Mutating a minibinder against an SRPBCC family protein

The target is an SRPBCC family protein from Micrococcaceae, or possibly one domain of it. Its binding site spans helix, strands and loops, mixing hydrophobic side chains with polar and charged ones.

Target sequence: MGANTAFTVTEQVYVPPARAWALLTDWAAAPAWMPDVSEMHAEGPLAVGQTIDFHSQGHDRSCTVSQLDVGRSITIASSQGDVQAYYRYELDGDGGATRLTLTADVVISEELAGMADQIRTAMAEADSGQLAGFKRFAEAAP

Starting binder, a helical protein of 87 residues: SSELEKAIENLIKLVKRNPEGFIDFLVELFDYYGFNPAEYLKEQITDSESKEKLKKFLRIILKEMEKKSGVEKVYEKFKEVLEELEN

Predicted structure:
Amino acid sequence: MGANTAFTVTEQVYVPPARAWALLTDWAAAPAWMPDVSEMHAEGPLAVGQTIDFHSQGHDRSCTVSQLDVGRSITIASSQGDVQAYYRYELDGDGGATRLTLTADVVISEELAGMADQIRTAMAEADSGQLAGFKRFAEAAP
Amino acid sequence: SSELEKAIENLIKLVKRNPEGFIDFLVELFDYYGFNPAEYLKEQITDSESKEKLKKFLRIILKEMEKKSGVEKVYEKFKEVLEELEN
């Protein structure tokens, strides 16, 4: 686990990788499986540099696609103050199903070093269950 | 301690440098991640110098929050911490 890694989680999703990818990157469907997201959208086709806008916890927020290997991996980056978060999703085929891994790397400025572990722990507690939610959503989708 | 005093002084610098951006960050920590940095720092207090510095930070950030809408939840929680430190 890297020095900035808040968590890494893996789920076995019993749908083919192309289906899992389509569902994972269907931003409009995100409220069905992401905690506390009521709306999510992006303009145009999926691309590095694309801004994804969403509404969460009463606030309009955004993140950016920072890395993309279509059908295999996508990294979503967000920056708020002196914290930069990188959520990397990786899909591997596994006997007709998908092994989906999420790694959250959280870069925290020196000024916040005194609470960096607590910030990473809070982010892990909030988000490490995300893939279990995705699994339930994907396996139930038609 | 001198580490805690430095950490709090760094927070004071962050809020003075960019109060709106720092408040947005605190709102995210609290509303989305459930982390209250004021409560965390209060729990670490072991000396009067750190206590007075935390009170200073809280007075600054609460004053800045009064200029914004949509921050009522984090404002009230930070205000509670300041009131506990003053009593």

All structures and outcomes here are computed rather than measured, so read them as predictions. Each mutant is made from and compared with the working design, the best binder so far.

The first mutant combines p.Asn10Ser, p.Asp24Glu and p.Phe25Tyr. Originally, Asn10 rests against target Glu111, Asp24 has a backbone hydrogen bond with target Gln80, and Phe25 touches target Gln80, Val83 and Leu112. In the prediction, this mutant seems to bind less strongly than the working design and is dropped. Ser10 and Glu24 only graze their partners, while Tyr25 adds target Ile119. The weakened contacts may matter, but no single mutation can be blamed.

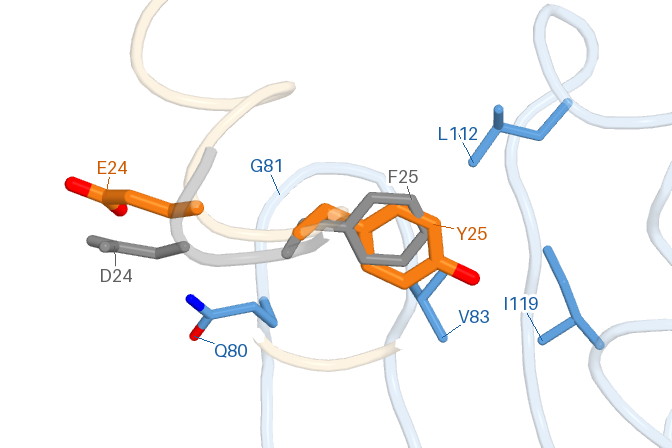
Mutations p.Phe25Tyr and p.Asp24Glu near target Gln80, Val83, Leu112 and Ile119, with old side chains gray, new ones orange and target residues blue. Throughout, dashed lines are the polar contacts of just the one model drawn; the text follows the consensus of the predictions, so the two can differ.

Mutation p.Glu28Tyr replaces a glutamate that touches target Gln80 and forms a salt bridge with target Arg61. Predicted binding is about as strong as in the working design, so Glu28 stays. Tyrosine touches both partners, but the salt bridge disappears, as does binder Asp24's hydrogen bond. The charge pair therefore appears dispensable.

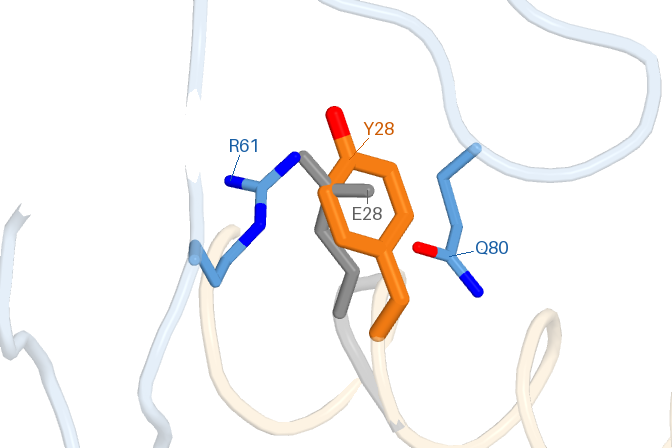
Mutation p.Glu28Tyr beside target Arg61 and Gln80.

Mutation p.Asn10Asp puts an acid where asparagine meets target Glu111. Grafting it onto the working design leaves the modelled grip essentially unchanged, and it is not kept. Aspartate holds the same contact, suggesting little sensitivity to charge here.

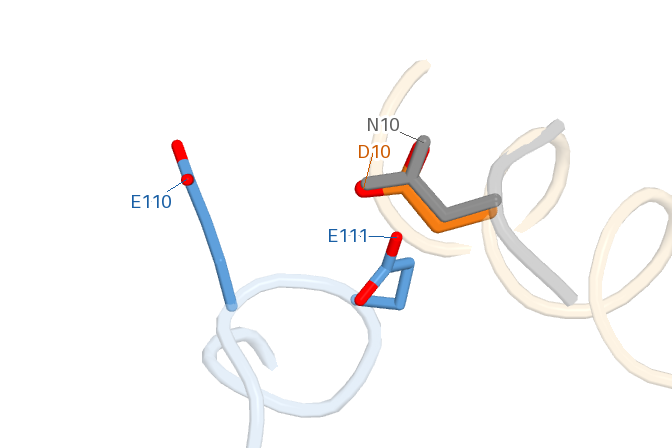
Mutation p.Asn10Asp beside target Glu110 and Glu111.

Mutation p.Tyr33Phe removes the hydroxyl from a ring lying against target Ala122, Met123 and Ala126. Its predicted effect on binding is neutral, and Tyr33 stays. Phenylalanine covers the same nonpolar patch, so the ring probably does the work.

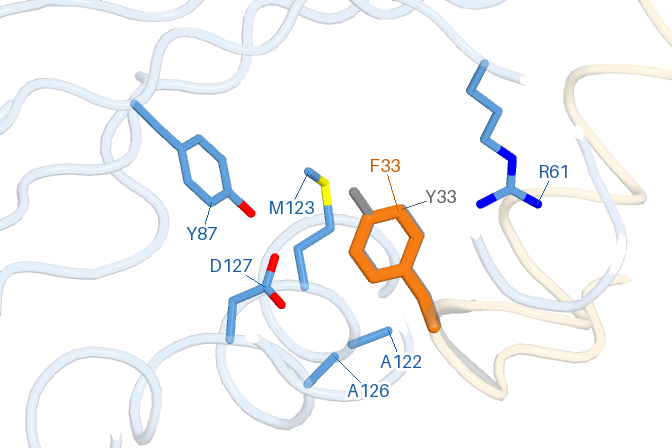
Mutation p.Tyr33Phe with target Ala122, Met123 and Ala126.

In p.Asp31His, the original aspartate hydrogen-bonds to target His59. This mutant's computed binding is weaker than that of the working design, which stands. Histidine only brushes target Gln57 and His59, and binder Val27 also loses contact with His59. The ring may be too bulky to make the same polar link.

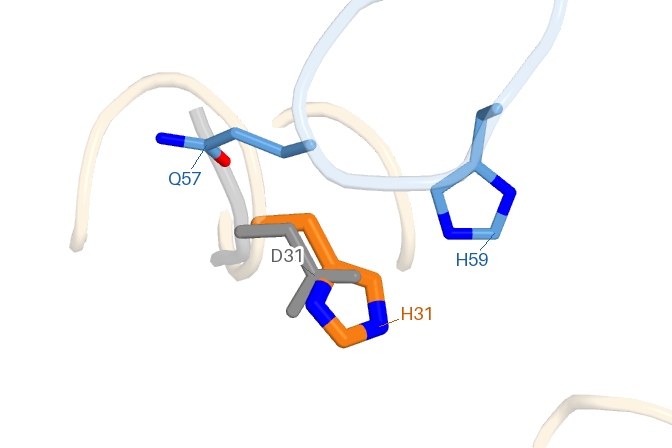
Mutation p.Asp31His near target Gln57 and His59.

The next mutant joins p.Leu11Glu, p.Leu14Asn and p.Glu28Asp. Leu11 sits against target Met115, Leu14 against target Glu111 and Leu112, and Glu28 against target Arg61 and Gln80. As modelled, the mutant seems to bind far less strongly and is discarded. No reliable bound arrangement emerges, so its contacts cannot be read. Making both leucines polar plausibly spoils a hydrophobic surface, though the three effects cannot be separated.

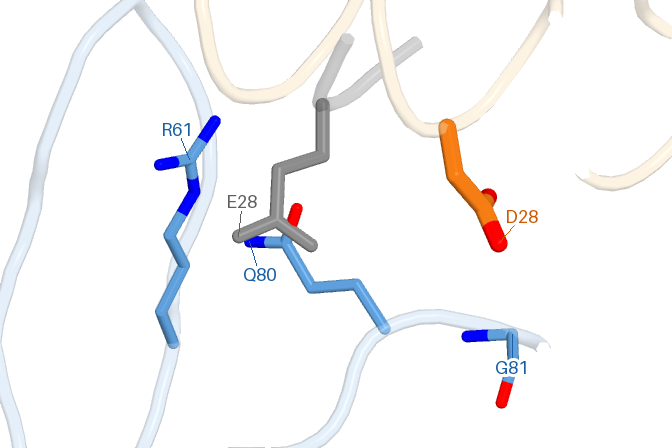
Mutation p.Glu28Asp with target Arg61, Gln80 and Gly81.

Another combination is p.Phe25Leu, p.Asp31Asn and p.Phe35Asp. Phe25 meets target Gln80, Val83 and Leu112, Asp31 bonds to target His59, and the loop residue Phe35 covers target Gln118, Ile119 and Ala122. Predicted binding is weaker in this mutant, so none is adopted. Leu25 keeps its partners, Asn31 merely skims target Gln57, and Asp35 retains only target Ala122, while other contacts shift. The lost hydrogen bond and the charge on a largely nonpolar patch may both contribute.

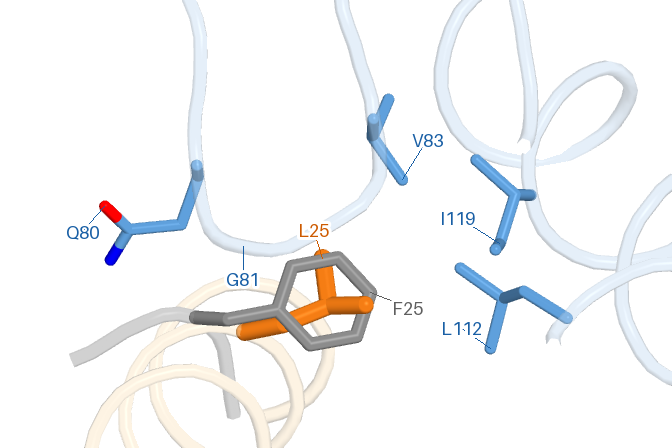
Mutation p.Phe25Leu among target Gln80, Val83 and Leu112.

Mutation p.Asp31Thr again replaces the aspartate bonded to target His59. Adding it leaves the predicted grip about the same, and Asp31 remains. Threonine hydrogen-bonds to target Arg61 instead, which may compensate in a way that histidine and asparagine do not.

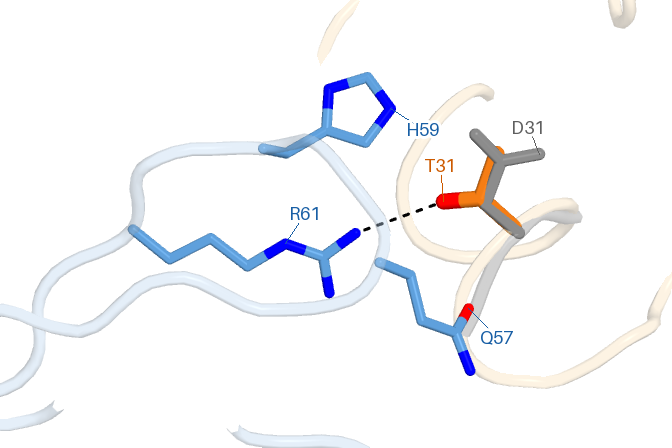
Mutation p.Asp31Thr with target Gln57, His59 and Arg61.

In the binder's third helix, p.Tyr40Phe alters a residue that touches target Met115 and Gln118 and hydrogen-bonds to the latter. The computed effect on binding is neutral, so Tyr40 stays. Phenylalanine keeps both contacts without the hydrogen bond, implying that the hydroxyl adds little.

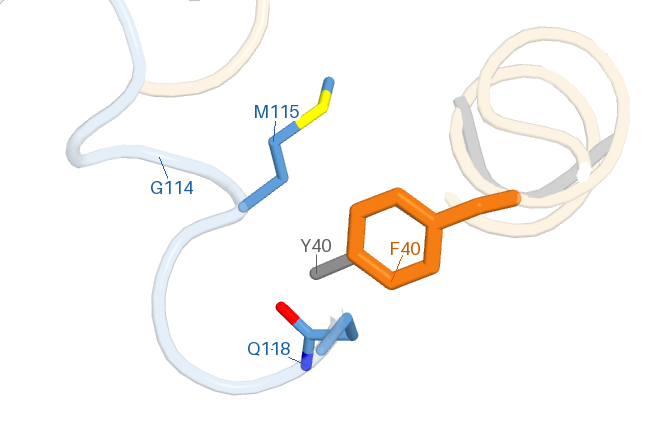
Mutation p.Tyr40Phe beside target Gly114, Met115 and Gln118.

Mutation p.Phe25Val shrinks the side chain facing target Gln80, Val83 and Leu112. This mutant's predicted binding is stronger, and it becomes the working design. Valine keeps close contact only with target Gln80. Binder Asp31 gains a backbone hydrogen bond with target Gln57, and binder Tyr32 reaches target His59, while the binder's Asp24 hydrogen bond and Glu28 salt bridge vanish. Less bulk may let the second helix settle differently against the target.

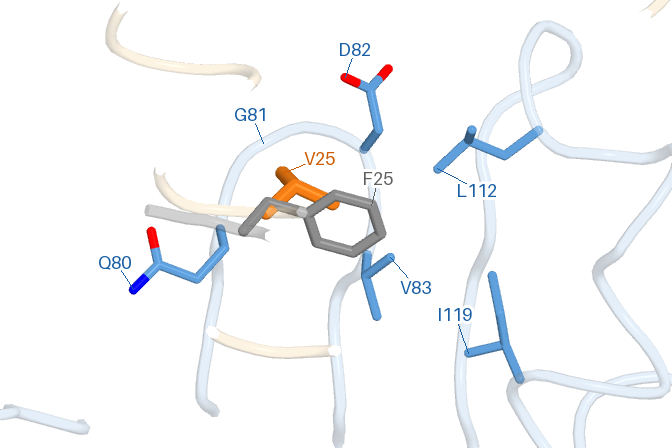
Mutation p.Phe25Val near target Gln80, Val83 and Leu112.

Mutation p.Tyr32Asn replaces the ring now resting on target His59 and Arg61. The modelled mutant seems to bind less strongly and is set aside. Asparagine makes only glancing contact with target Ser56, Gln57, Arg61 and Ala126. It is probably too small to replace a broad aromatic face against flat histidine and arginine groups.

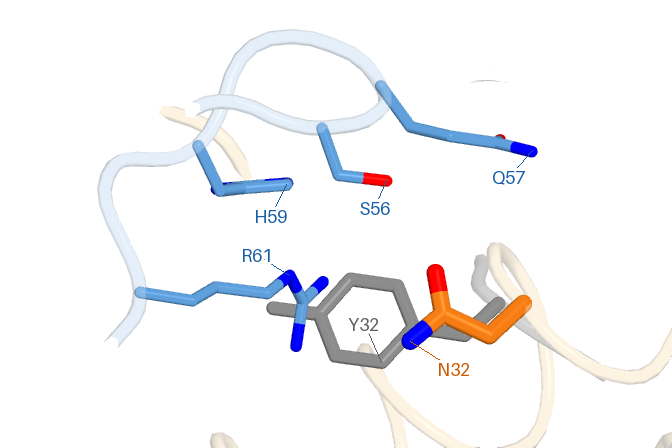
Mutation p.Tyr32Asn with target Ser56, Gln57, His59 and Arg61.

In the first helix, p.Leu11His changes the leucine that meets target Met115. Predicted binding is far weaker than in the working design, which keeps Leu11. Histidine instead touches and hydrogen-bonds to target Gln118, and the binder loses its Leu14 contact with target Asp82 and its Asp31 bond with target Gln57. A new hydrogen bond apparently cannot repay the loss of a snug hydrophobic fit.

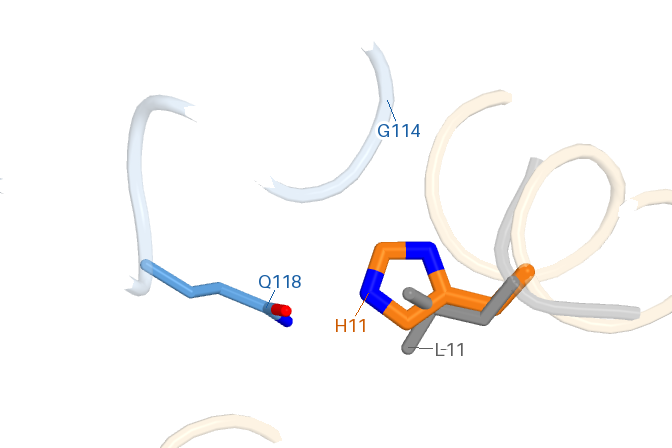
Mutation p.Leu11His near target Gly114 and Gln118, with the old binder laid onto the new pose.

Mutation p.Leu14Tyr enlarges a residue nestled against target Asp82, Glu111 and Leu112. Grafting it on greatly loosens the modelled grip, so Leu14 stays. Tyrosine keeps those partners and hydrogen-bonds to the backbone of target Asp82, but binder Val25, Asp31 and Leu41 all lose interactions. The larger ring may prop the surfaces apart.

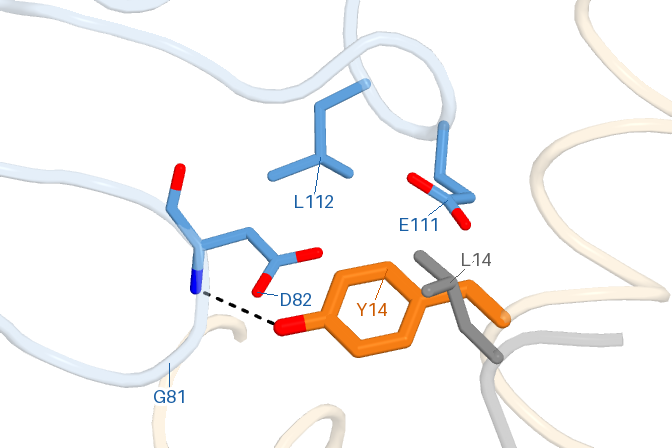
Mutation p.Leu14Tyr among target Asp82, Glu111 and Leu112.

Mutation p.Lys42Ala trims a third-helix lysine with no lasting target contact. Its predicted effect on binding is an improvement, and it joins the working design. Alanine does not engage the target either, although binder Asn10 gains a hydrogen bond to the backbone of target Glu111. Any benefit is presumably indirect.

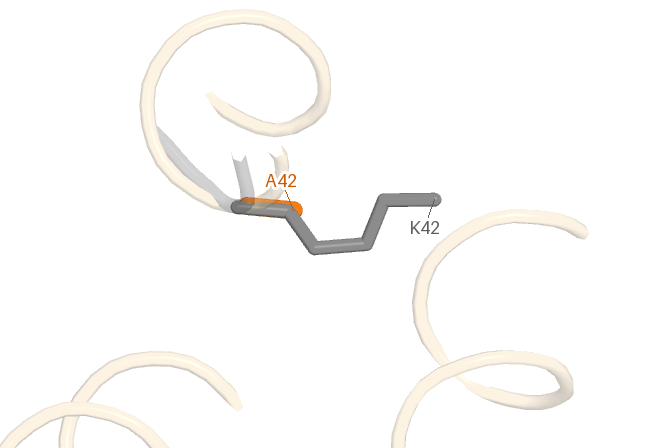
Mutation p.Lys42Ala, with no target residue close enough to draw.

Mutation p.Tyr32Phe takes the hydroxyl from a ring now touching target Gln57, His59 and Arg61. Computed binding is on par with that of the working design, which retains Tyr32. Phenylalanine preserves these contacts. Set beside the asparagine result, this suggests that the ring is what counts.

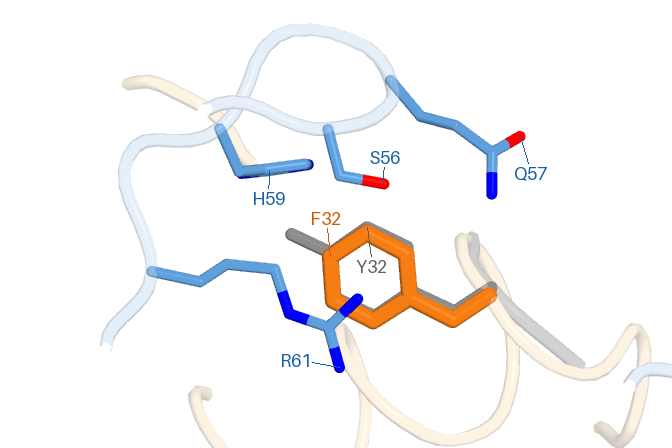
Mutation p.Tyr32Phe with target Gln57, His59 and Arg61.

Mutations p.Glu5Ile, p.Asp24Glu and p.Phe78Asn come together in the first, second and fifth helices, at positions now lacking persistent target contact. In the prediction, this mutant seems to bind more strongly, and all three are carried forward. The new residues make no consistent contact either, so the interface does not explain the gain, and none can be credited alone.

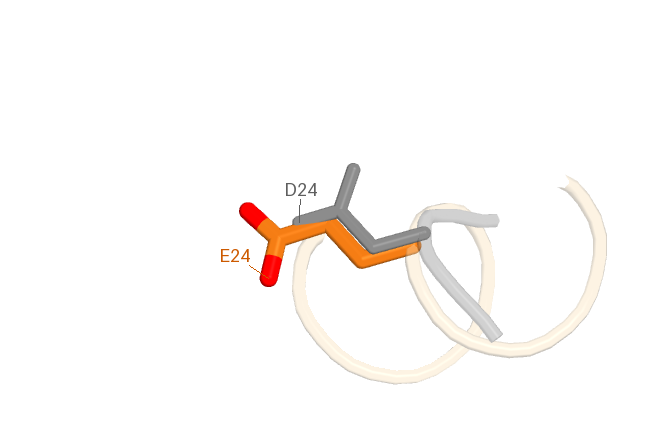
Mutation p.Asp24Glu, with no target residue near enough to show.

Mutation p.Val25Leu lengthens a side chain that now only grazes target Gln80, Asp82 and Val83. Predicted binding is about as strong as in the working design, and Val25 stays. Leucine sits more closely against target Gln80 and Val83 without evident benefit, so either aliphatic residue appears to fit.

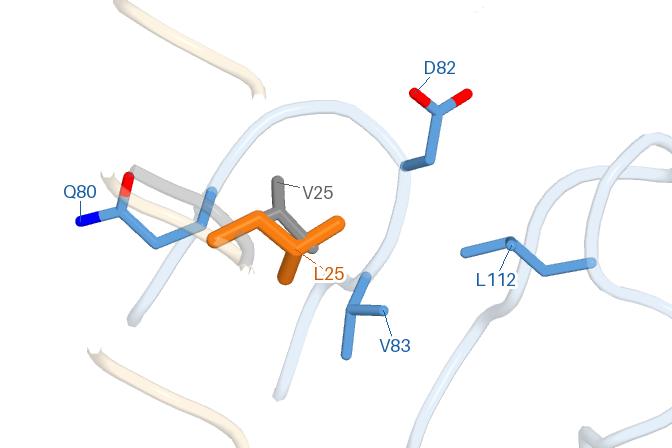
Mutation p.Val25Leu near target Gln80, Asp82 and Val83.

Mutation p.Asn10Gly removes an asparagine that touches target Glu111 and hydrogen-bonds to its backbone. Introducing it leaves the computed grip about the same, and it is not kept. Glycine scarcely reaches target Glu111, while binder Val25 gains contact with target Val83. The hydrogen bond appears optional.

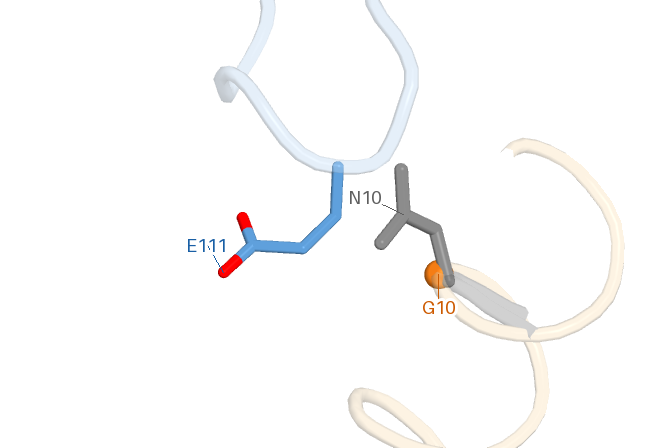
Mutation p.Asn10Gly beside target Glu111.

The best design carries p.Glu5Ile, p.Asp24Glu, p.Phe25Val, p.Lys42Ala and p.Phe78Asn. It is predicted to bind far better than the starting binder, with a confidently modelled interface.

Its sequence: SSELIKAIENLIKLVKRNPEGFIEVLVELFDYYGFNPAEYLAEQITDSESKEKLKKFLRIILKEMEKKSGVEKVYEKNKEVLEELEN

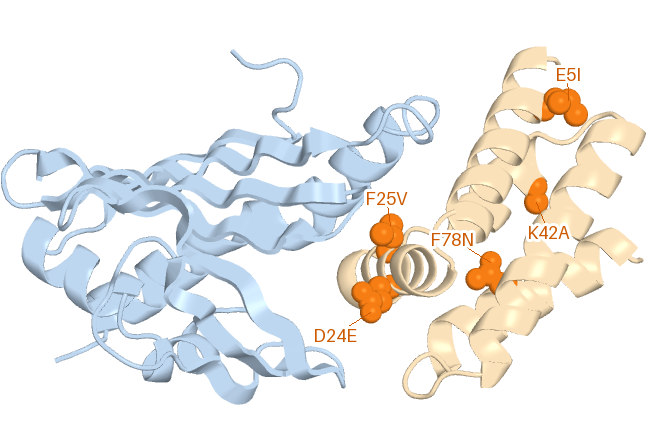
The whole final complex, with the target pale blue, the binder pale orange and side chains that differ from the start as orange spheres.

The predictions favor a binder that covers the target's helical patch with hydrophobic side chains. Binder Leu11, Phe35, Pro37, Tyr40 and Leu41 surround target Met115, binder Leu29 meets target Ile119, and binder Tyr33 covers target Ala122, Met123 and Ala126. Leucine is favored at binder positions 11 and 14, and either tyrosine or phenylalanine serves at 32, 33 and 40. Position 25 suits valine or leucine, and 31 a small hydrogen-bonding residue such as aspartate or threonine. Binder Lys13 and Arg17 form salt bridges with the acidic patch of target Asp82 and Glu111, although neither is tested by mutation. Binder positions 10 and 28 tolerate some change, and mutations outside the interface can help.

The predictions argue against histidine at 11, tyrosine at 14, an aromatic ring at 25, histidine at 31 and loss of the ring at 32. Less certainly, they discourage acids at 11 and 35. Overall, they favor a well-fitted hydrophobic surface over an extra hydrogen bond that disturbs it.